Target, a DUF3081 domain-containing protein from Gammaproteobacteria: MALHKYLSIFNRVIEHGERRNDKYHSHGLTAWHDFEGYTCFIGYRELTMTIYFHNKYTYDTPDRQTLTEFETLIDQLTNDKAFHG

Starting nanobody: DVQLVESGGGLVQPGGSLRLSCAASGRITSDTVMGWFRQAPGKEREFVVAIFGVFRLGDAVSLEGRFTISRDNAKNTVYLQINSLRPEDTAVYYCASTDNEDLDESDSEDFYDYWGQGTLVTVSS

Modelled complex:
Amino acid sequence: MALHKYLSIFNRVIEHGERRNDKYHSHGLTAWHDFEGYTCFIGYRELTMTIYFHNKYTYDTPDRQTLTEFETLIDQLTNDKAFHG
Amino acid sequence: DVQLVESGGGLVQPGGSLRLSCAASGRITSDTVMGWFRQAPGKEREFVVAIFGVFRLGDAVSLEGRFTISRDNAKNTVYLQINSLRPEDTAVYYCASTDNEDLDESDSEDFYDYWGQGTLVTVSS
């Protein structure tokens, strides 16, 4: 359930974002994945969210403010019809 | 209304490879999950693999990585590459799709709303 919004946004950034150095950029987010497609990454400032095979995930920052900003942006984009379509 | 048409099945030798296709028409979006199932003679239909965009949601562990899903968004088509075929891979292979957001259920038949008619793969020596 929770991962759908992140993966939907990830897929949109991969599909429509600006490519720089094998990463895709859109709306303050950076998206990339490993060559095999088993792991995908969403970057926001110093934060990297890593989503693994079988719906597991981690964050790499302890900074609560950056995490709060990231989740707020995710919620905004989830409800942004122009971003999704 | 979604229509799914599988193709590419046939008779193959053990150790061979086969690429199945599933052409989708109707309302398919980047938020549509696509999956493959198979049903061997006398067995229940079982999950093979699923994909959401470029992200693999999971595959059946018993397949030992011999099955690779890929998706061509320009053609609304998903593929199943089957390598190192064995007699136990003989089955009817079904494509399925859904816009259901509960991704943890992607290995369940009940997760999927639309199904193709299947394509038969027979592996014999």

The site combined a helical stretch of the target, from His4 to Glu15, with strand residues including Cys40, Ile51, Tyr52 and Phe53, and loops carrying Tyr38 and Asn55. All structures were computed, and every effect on binding was judged from a model's assessment of the predicted interface, not measured. Residues were numbered sequentially along each chain, with no antibody scheme.

In the starting design, which served as the first baseline, CDR2 supplied most of the contacts through Phe52, Val54, Phe55, Arg56 and Asp59. CDR1 contributed Asp31, and CDR3 added Glu101, Leu103 and Asp104.

The first variant combined F52Y and D104H, and it underperformed in silico. Binder Phe52 had rested against target His4, Leu7 and Ser8, while Asp104 hydrogen-bonded to target Asn55. The variant could not be placed reliably, so crowding by the added hydroxyl and loss of that bond were only possible explanations.

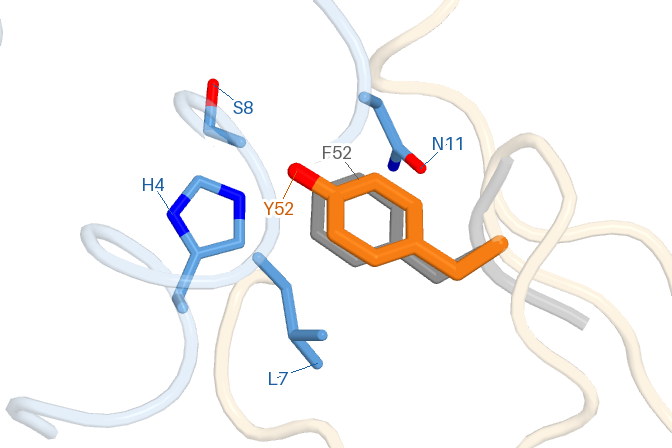
F52Y, with the old side chain gray, the new one orange, and target His4, Leu7, Ser8 and Asn11 blue. Each close-up shows one of several predicted models, with close polar atoms joined by dashes; the description keeps to bonds found in a majority of the models.

With D31K and G58A, predicted binding was essentially unchanged, and the baseline stayed. Binder Lys31 exchanged a hydrogen bond to target Ser8 for contacts with His4 and His84, while Ala58 remained peripheral. Backbone hydrogen bonds from binder Phe52 and Val54 to target Asn11 disappeared, so gains and losses may have cancelled.

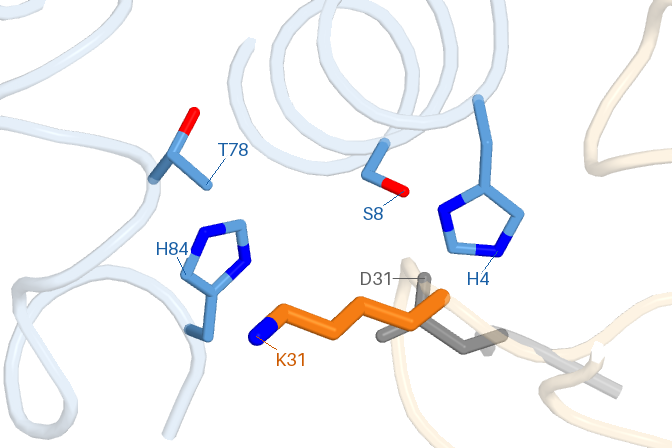
D31K beside target His4, Ser8, Thr78 and His84.

D31N with L57R greatly reduced predicted binding. Binder Asp31, the partner of target Ser8, lost its charge, and Leu57, which had grazed target Leu7 and Phe53, became long and cationic. A charge may have suited those nonpolar neighbors poorly, but no dependable pose emerged to show it.

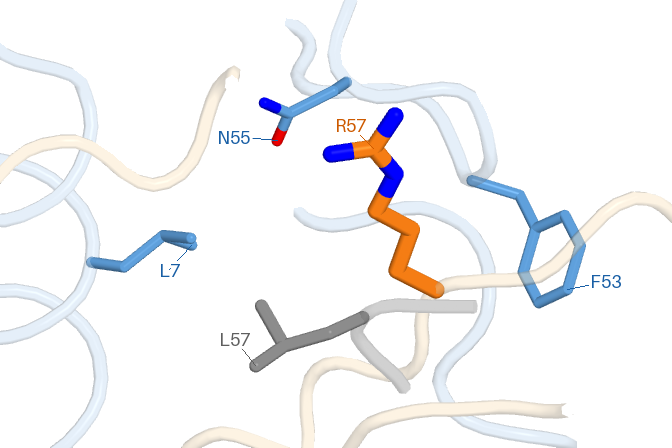
L57R near target Leu7, Phe53 and Asn55.

A variant carrying V54A and G58R performed about like the baseline in silico and was not kept. Binder Ala54 retained the backbone hydrogen bond to target Asn11 but lost valine's contact with Phe10. Arg58 reached target His54, which glycine had only brushed, perhaps making up the difference.

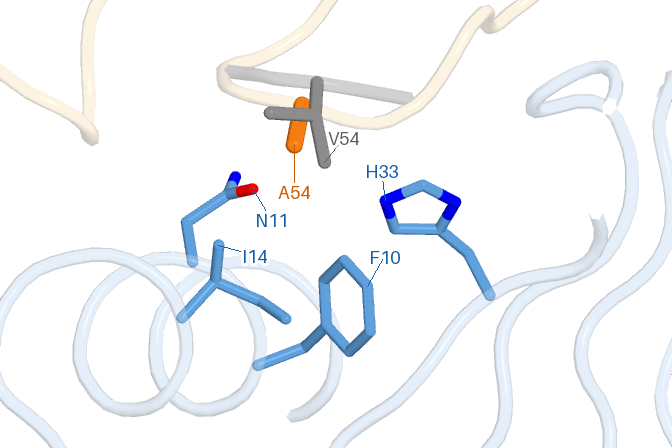
V54A with target Phe10, Asn11, Ile14 and His33.

Together, F55M, L57F and G58D underperformed by a wide margin in silico. Binder Phe55 had occupied a largely hydrophobic pocket formed by target Leu7, Tyr38, Cys40, Ile51 and Tyr52. The replacements exchanged its ring for a flexible chain and added bulk and charge nearby. With the pose uncertain, none could be singled out.

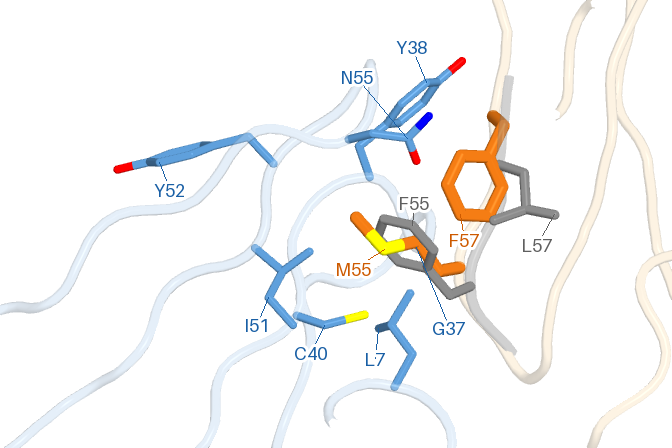
F55M and L57F among target Leu7, Tyr38, Cys40, Ile51 and Tyr52.

Predicted binding fell sharply with G53Q and L57D. Binder Gly53 had lain close to target Asn11, where a side chain might not have fitted, and Asp57 put a carboxylate where leucine had skirted target Leu7. Both explanations remained conjecture, since the model found no convincing arrangement.

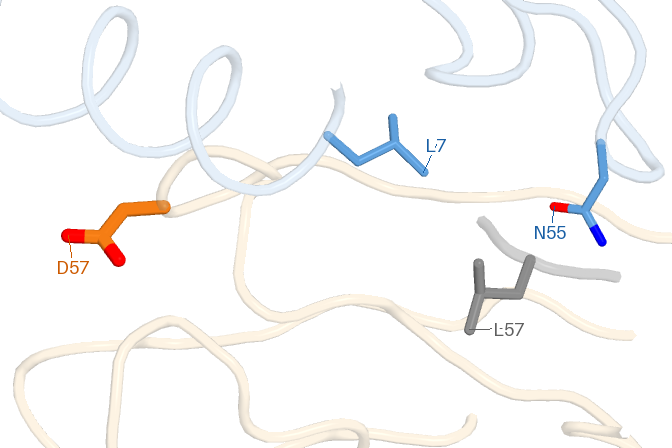
L57D, laid onto the earlier design's pose, with target Leu7 and Asn55.

The combination of S30Y, F55L and L103V reduced predicted binding. It enlarged binder residue 30 near target Arg12 and Glu15, removed the aromatic ring from the pocket, and shortened the side chain lying against target His4. Poorer packing was plausible, although the new contacts could not be assigned.

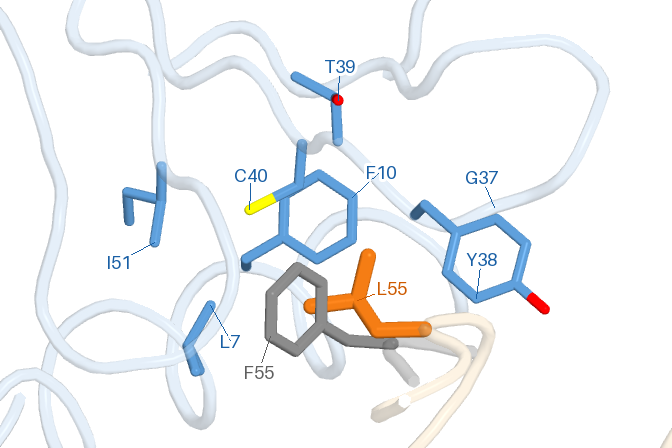
F55L amid target Leu7, Phe10, Tyr38, Cys40 and Ile51.

Pairing L57I with L103V gave a variant that strongly underperformed in silico. Both binder leucines, one near target Phe53 and the other against His4, became beta-branched residues. Because both positions stayed hydrophobic, shape or backbone preference may have mattered, but there was no trustworthy pose to inspect.

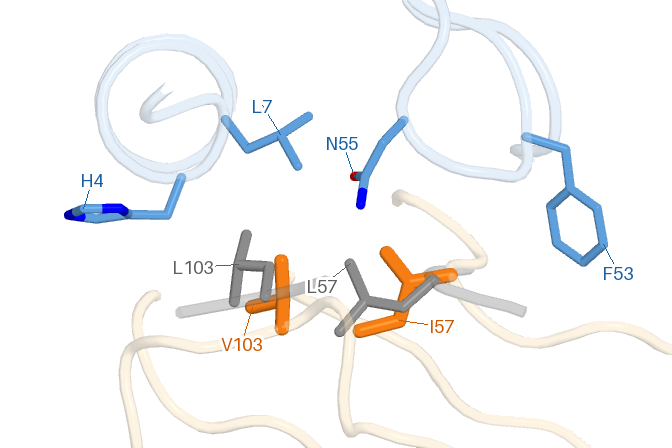
L103V and L57I with target His4, Leu7, Phe53 and Asn55.

S30I with V54A improved predicted binding, and this variant became the baseline. Binder Ser30 had hardly reached the helix, whereas Ile30 lay against target Asn11, Arg12, Glu15 and His16, probably using the carbon portions of those polar side chains. Binder Asp31 gained a salt bridge to target Arg12, and framework Asn73 a hydrogen bond to target Glu15. Ala54 again gave up contact with target Phe10. The contacts pointed toward Ile30, though it was not tested alone.

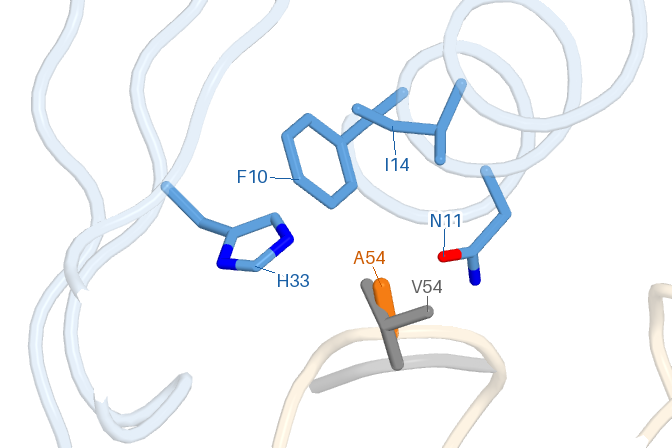
V54A facing target Phe10, Asn11, Ile14 and His33.

Introducing F52W and F55Y lowered predicted binding greatly. Both binder residues remained aromatic but grew, one against the target helix and the other in the pocket around target Cys40. Limited room or an unpartnered hydroxyl could have been responsible, though the complex was too uncertain to tell.

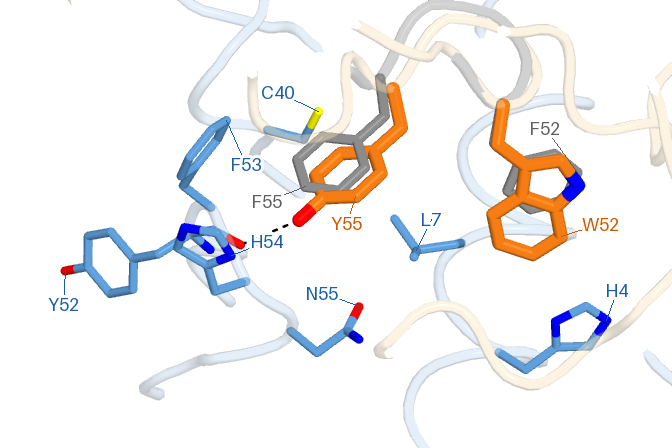
F55Y and F52W with target His4, Leu7, Cys40, Tyr52 and Phe53.

The variant with D31E, L57Q and D104Y fell far below the baseline in silico. Binder Glu31 hydrogen-bonded to target His4 and Ser8 but lacked the salt bridge to Arg12. Tyr104 touched target Asn55 without aspartate's hydrogen bond, and Gln57 made only glancing contacts. The bond from binder Asn73 to target Glu15 also vanished, suggesting that lost polar pairings contributed.

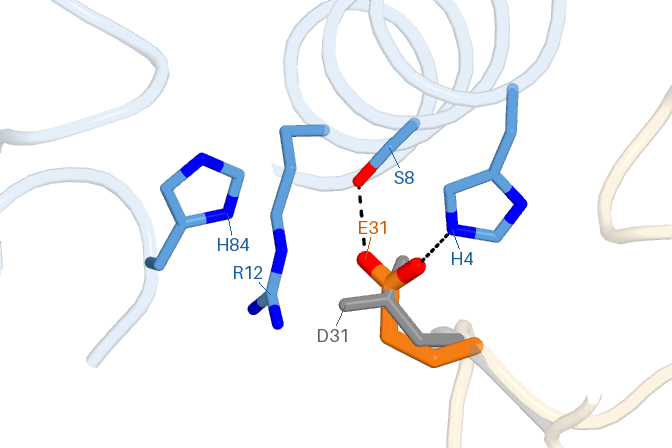
D31E alongside target His4, Ser8, Arg12 and His84.

Predicted binding was reduced by E101Y and L103H. Binder Tyr101 kept contact with target His4 and added Leu7, but His103 left His4 and merely grazed target Met1. Binder Phe52 also lost target Ser8, and Phe55 lost target Ile51. These central losses may have outweighed the contacts gained.

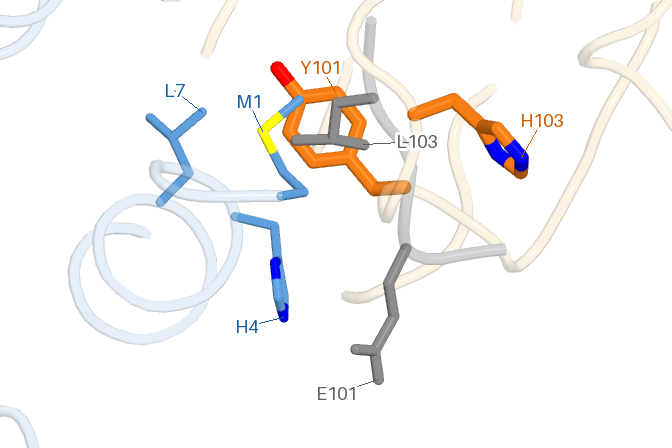
L103H and E101Y near target Met1, His4 and Leu7.

R56W plus L57V underperformed heavily in silico. Binder Arg56 had hydrogen-bonded to the backbone of target Glu36 and Gly37. Trp56 lay instead against target Leu7, Cys40 and Phe53, while Val57 took over the contact with target Tyr38. Binder Phe52 and Ala54 lost their backbone bonds to target Asn11, as though CDR2 had shifted to accommodate the indole.

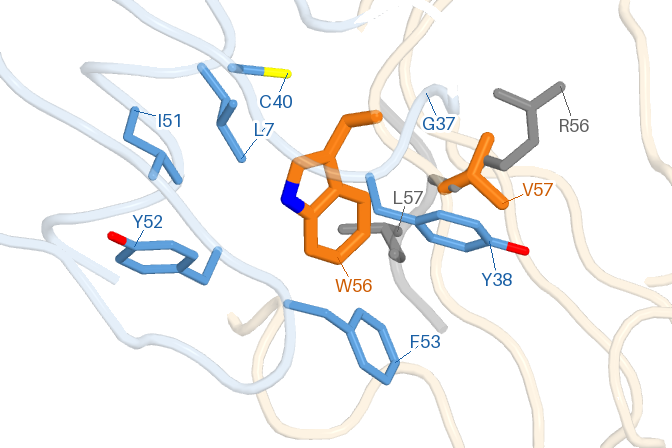
R56W and L57V among target Leu7, Gly37, Tyr38, Cys40 and Phe53.

F55V, R56V and D104S together outperformed the baseline in silico, and all were carried forward. Binder Val56 kept the backbone-to-backbone bond with target Gly37 and nestled against Gly37 and Tyr38. Val55 touched target Leu7, Phe10 and Cys40, covering less of the pocket than phenylalanine, and Ser104 lost the hydrogen bond to target Asn55. A closer fit at the target loop may have helped, but the contacts did not clearly explain the gain.

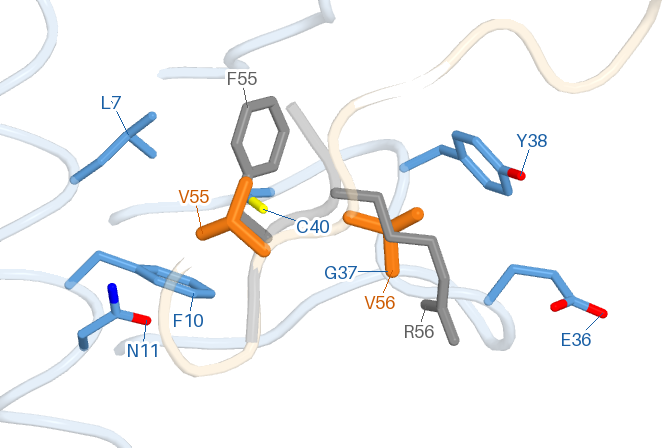
F55V and R56V with target Leu7, Phe10, Gly37, Tyr38 and Cys40.

With V55F and S106G, predicted binding improved, making this the new baseline. The restored binder Phe55 reached target Ile51, Tyr52 and Phe53 as well as Leu7 and Cys40. Gly106, like serine, scarcely met the target, but neighboring Asp107 now leaned on target Phe53 and hydrogen-bonded to His54. A fuller pocket, a more flexible CDR3, or both could have accounted for the result.

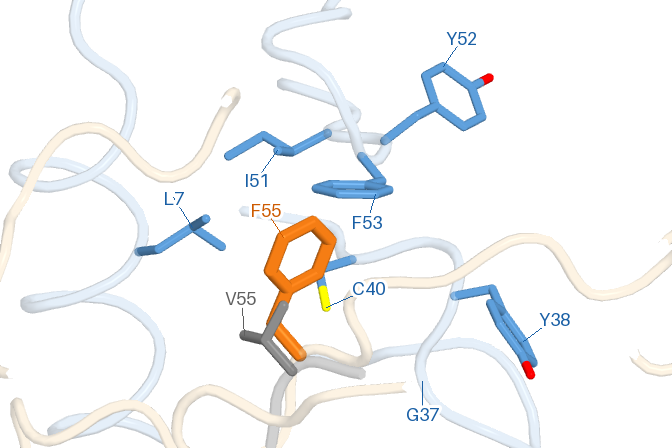
V55F surrounded by target Leu7, Cys40, Ile51, Tyr52 and Phe53.

I30G and F55S caused a large drop in predicted binding. Binder Gly30 had no persistent contact with the helix, and Ser55 retained only target Leu7 from the pocket. Hydrogen bonds to target Ser8 and Glu15 were lost too. Stripping nonpolar surface from two parts of the interface at once was the likely cost.

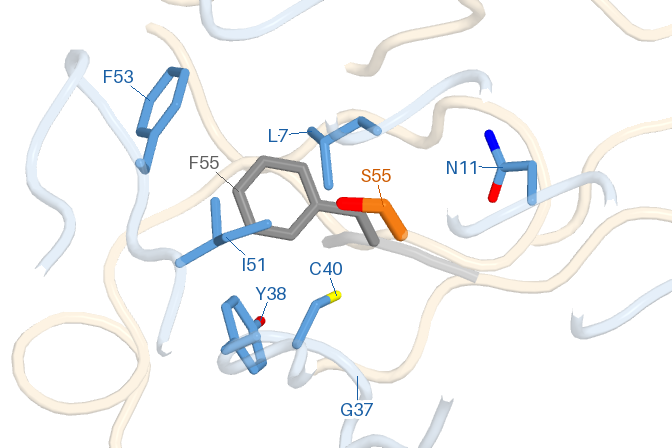
F55S with target Leu7, Tyr38, Cys40, Ile51 and Phe53.

A variant bearing I30S, V56K and G106S substantially underperformed in silico. Binder Lys56 kept valine's loop contacts and added a hydrogen bond to the backbone of target Glu36. However, Ser30 only skimmed the helix, Ser106 made no stable contact, and binder Phe55 and Leu57 both lost target Phe53. The added polar bond apparently could not offset the lost packing.

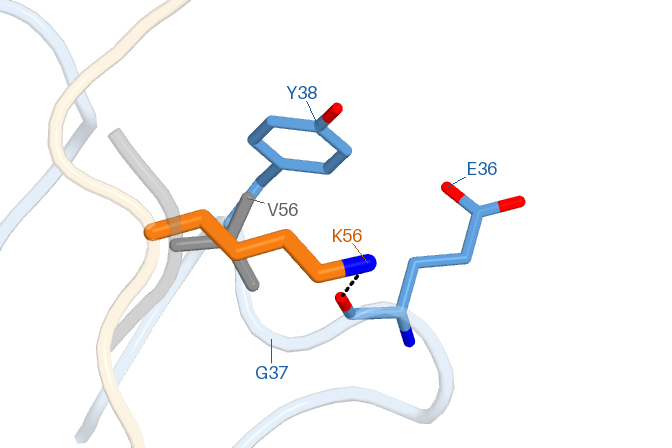
V56K beside target Glu36, Gly37 and Tyr38.

After A54V and G58K, predicted binding was much reduced. Binder Val54 added contact with target His33, while Lys58 stayed marginal. Binder Phe55 traded target Phe53 for Tyr38, Leu57 lost target Phe53, and Ala60 lost target Tyr38. Either replacement might have nudged CDR2 out of position, although valine at 54 and a basic residue at 58 had each been accommodated in earlier designs.

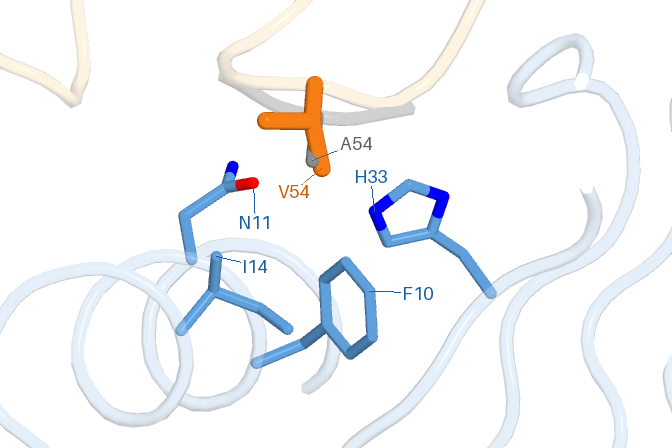
A54V next to target Phe10, Asn11, Ile14 and His33.

V56A combined with G106W underperformed severely in silico. Alanine offered less surface than binder Val56 had presented to target Gly37 and Tyr38, and tryptophan added bulk where Gly106 had passed close to target Phe53. Without a reliable pose, the cause stayed unresolved.

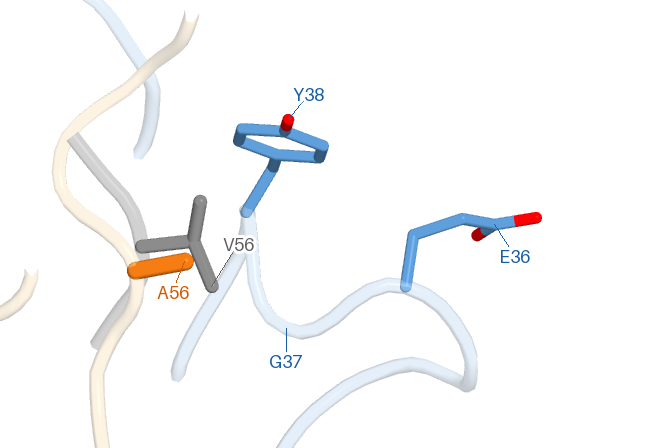
V56A by target Glu36, Gly37 and Tyr38.

The best design overall was the baseline established by V55F and S106G. It differed from the start by S30I, V54A, R56V, D104S and S106G, far outperformed it in silico, and had a confidently predicted interface.

Final sequence: DVQLVESGGGLVQPGGSLRLSCAASGRITIDTVMGWFRQAPGKEREFVVAIFGAFVLGDAVSLEGRFTISRDNAKNTVYLQINSLRPEDTAVYYCASTDNEDLSEGDSEDFYDYWGQGTLVTVSS

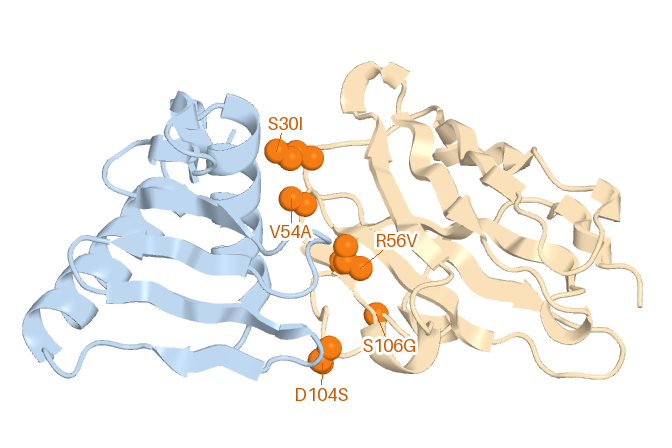
The final complex, with the target pale blue, the binder pale orange, and side chains that differ from the start as orange spheres.

The predictions favored a binder built around a hydrophobic CDR2. Phe52 lay on the target helix, Phe55 filled the pocket around target Cys40, and Leu57 covered target Phe53. Compact side chains suited positions 54 and 56, with alanine against target Phe10 and valine against Gly37 and Tyr38, while backbone hydrogen bonds held the loop to target Asn11 and Gly37. Along the helix, the preferred arrangement was a nonpolar Ile30, an Asp31 paired with target Ser8 and Arg12, and framework Asn73 bonded to target Glu15. In CDR3, Glu101 and Leu103 covered target His4, and small residues at 104 and 106 accompanied the hydrogen bond from Asp107 to target His54.

The predictions disfavored variants with larger aromatics at binder position 52, tryptophan at 56 or 106, serine or tyrosine at 55, a small residue in place of Ile30, or any tested replacement of Leu57 or Leu103. Because replacements always came in groups, these cautions applied to combinations, and valine at 55 showed that a smaller nonpolar residue could serve there in suitable company. Extra contacts alone did not ensure improved predicted binding, and the favored designs added packing while preserving the backbone bonds of CDR2.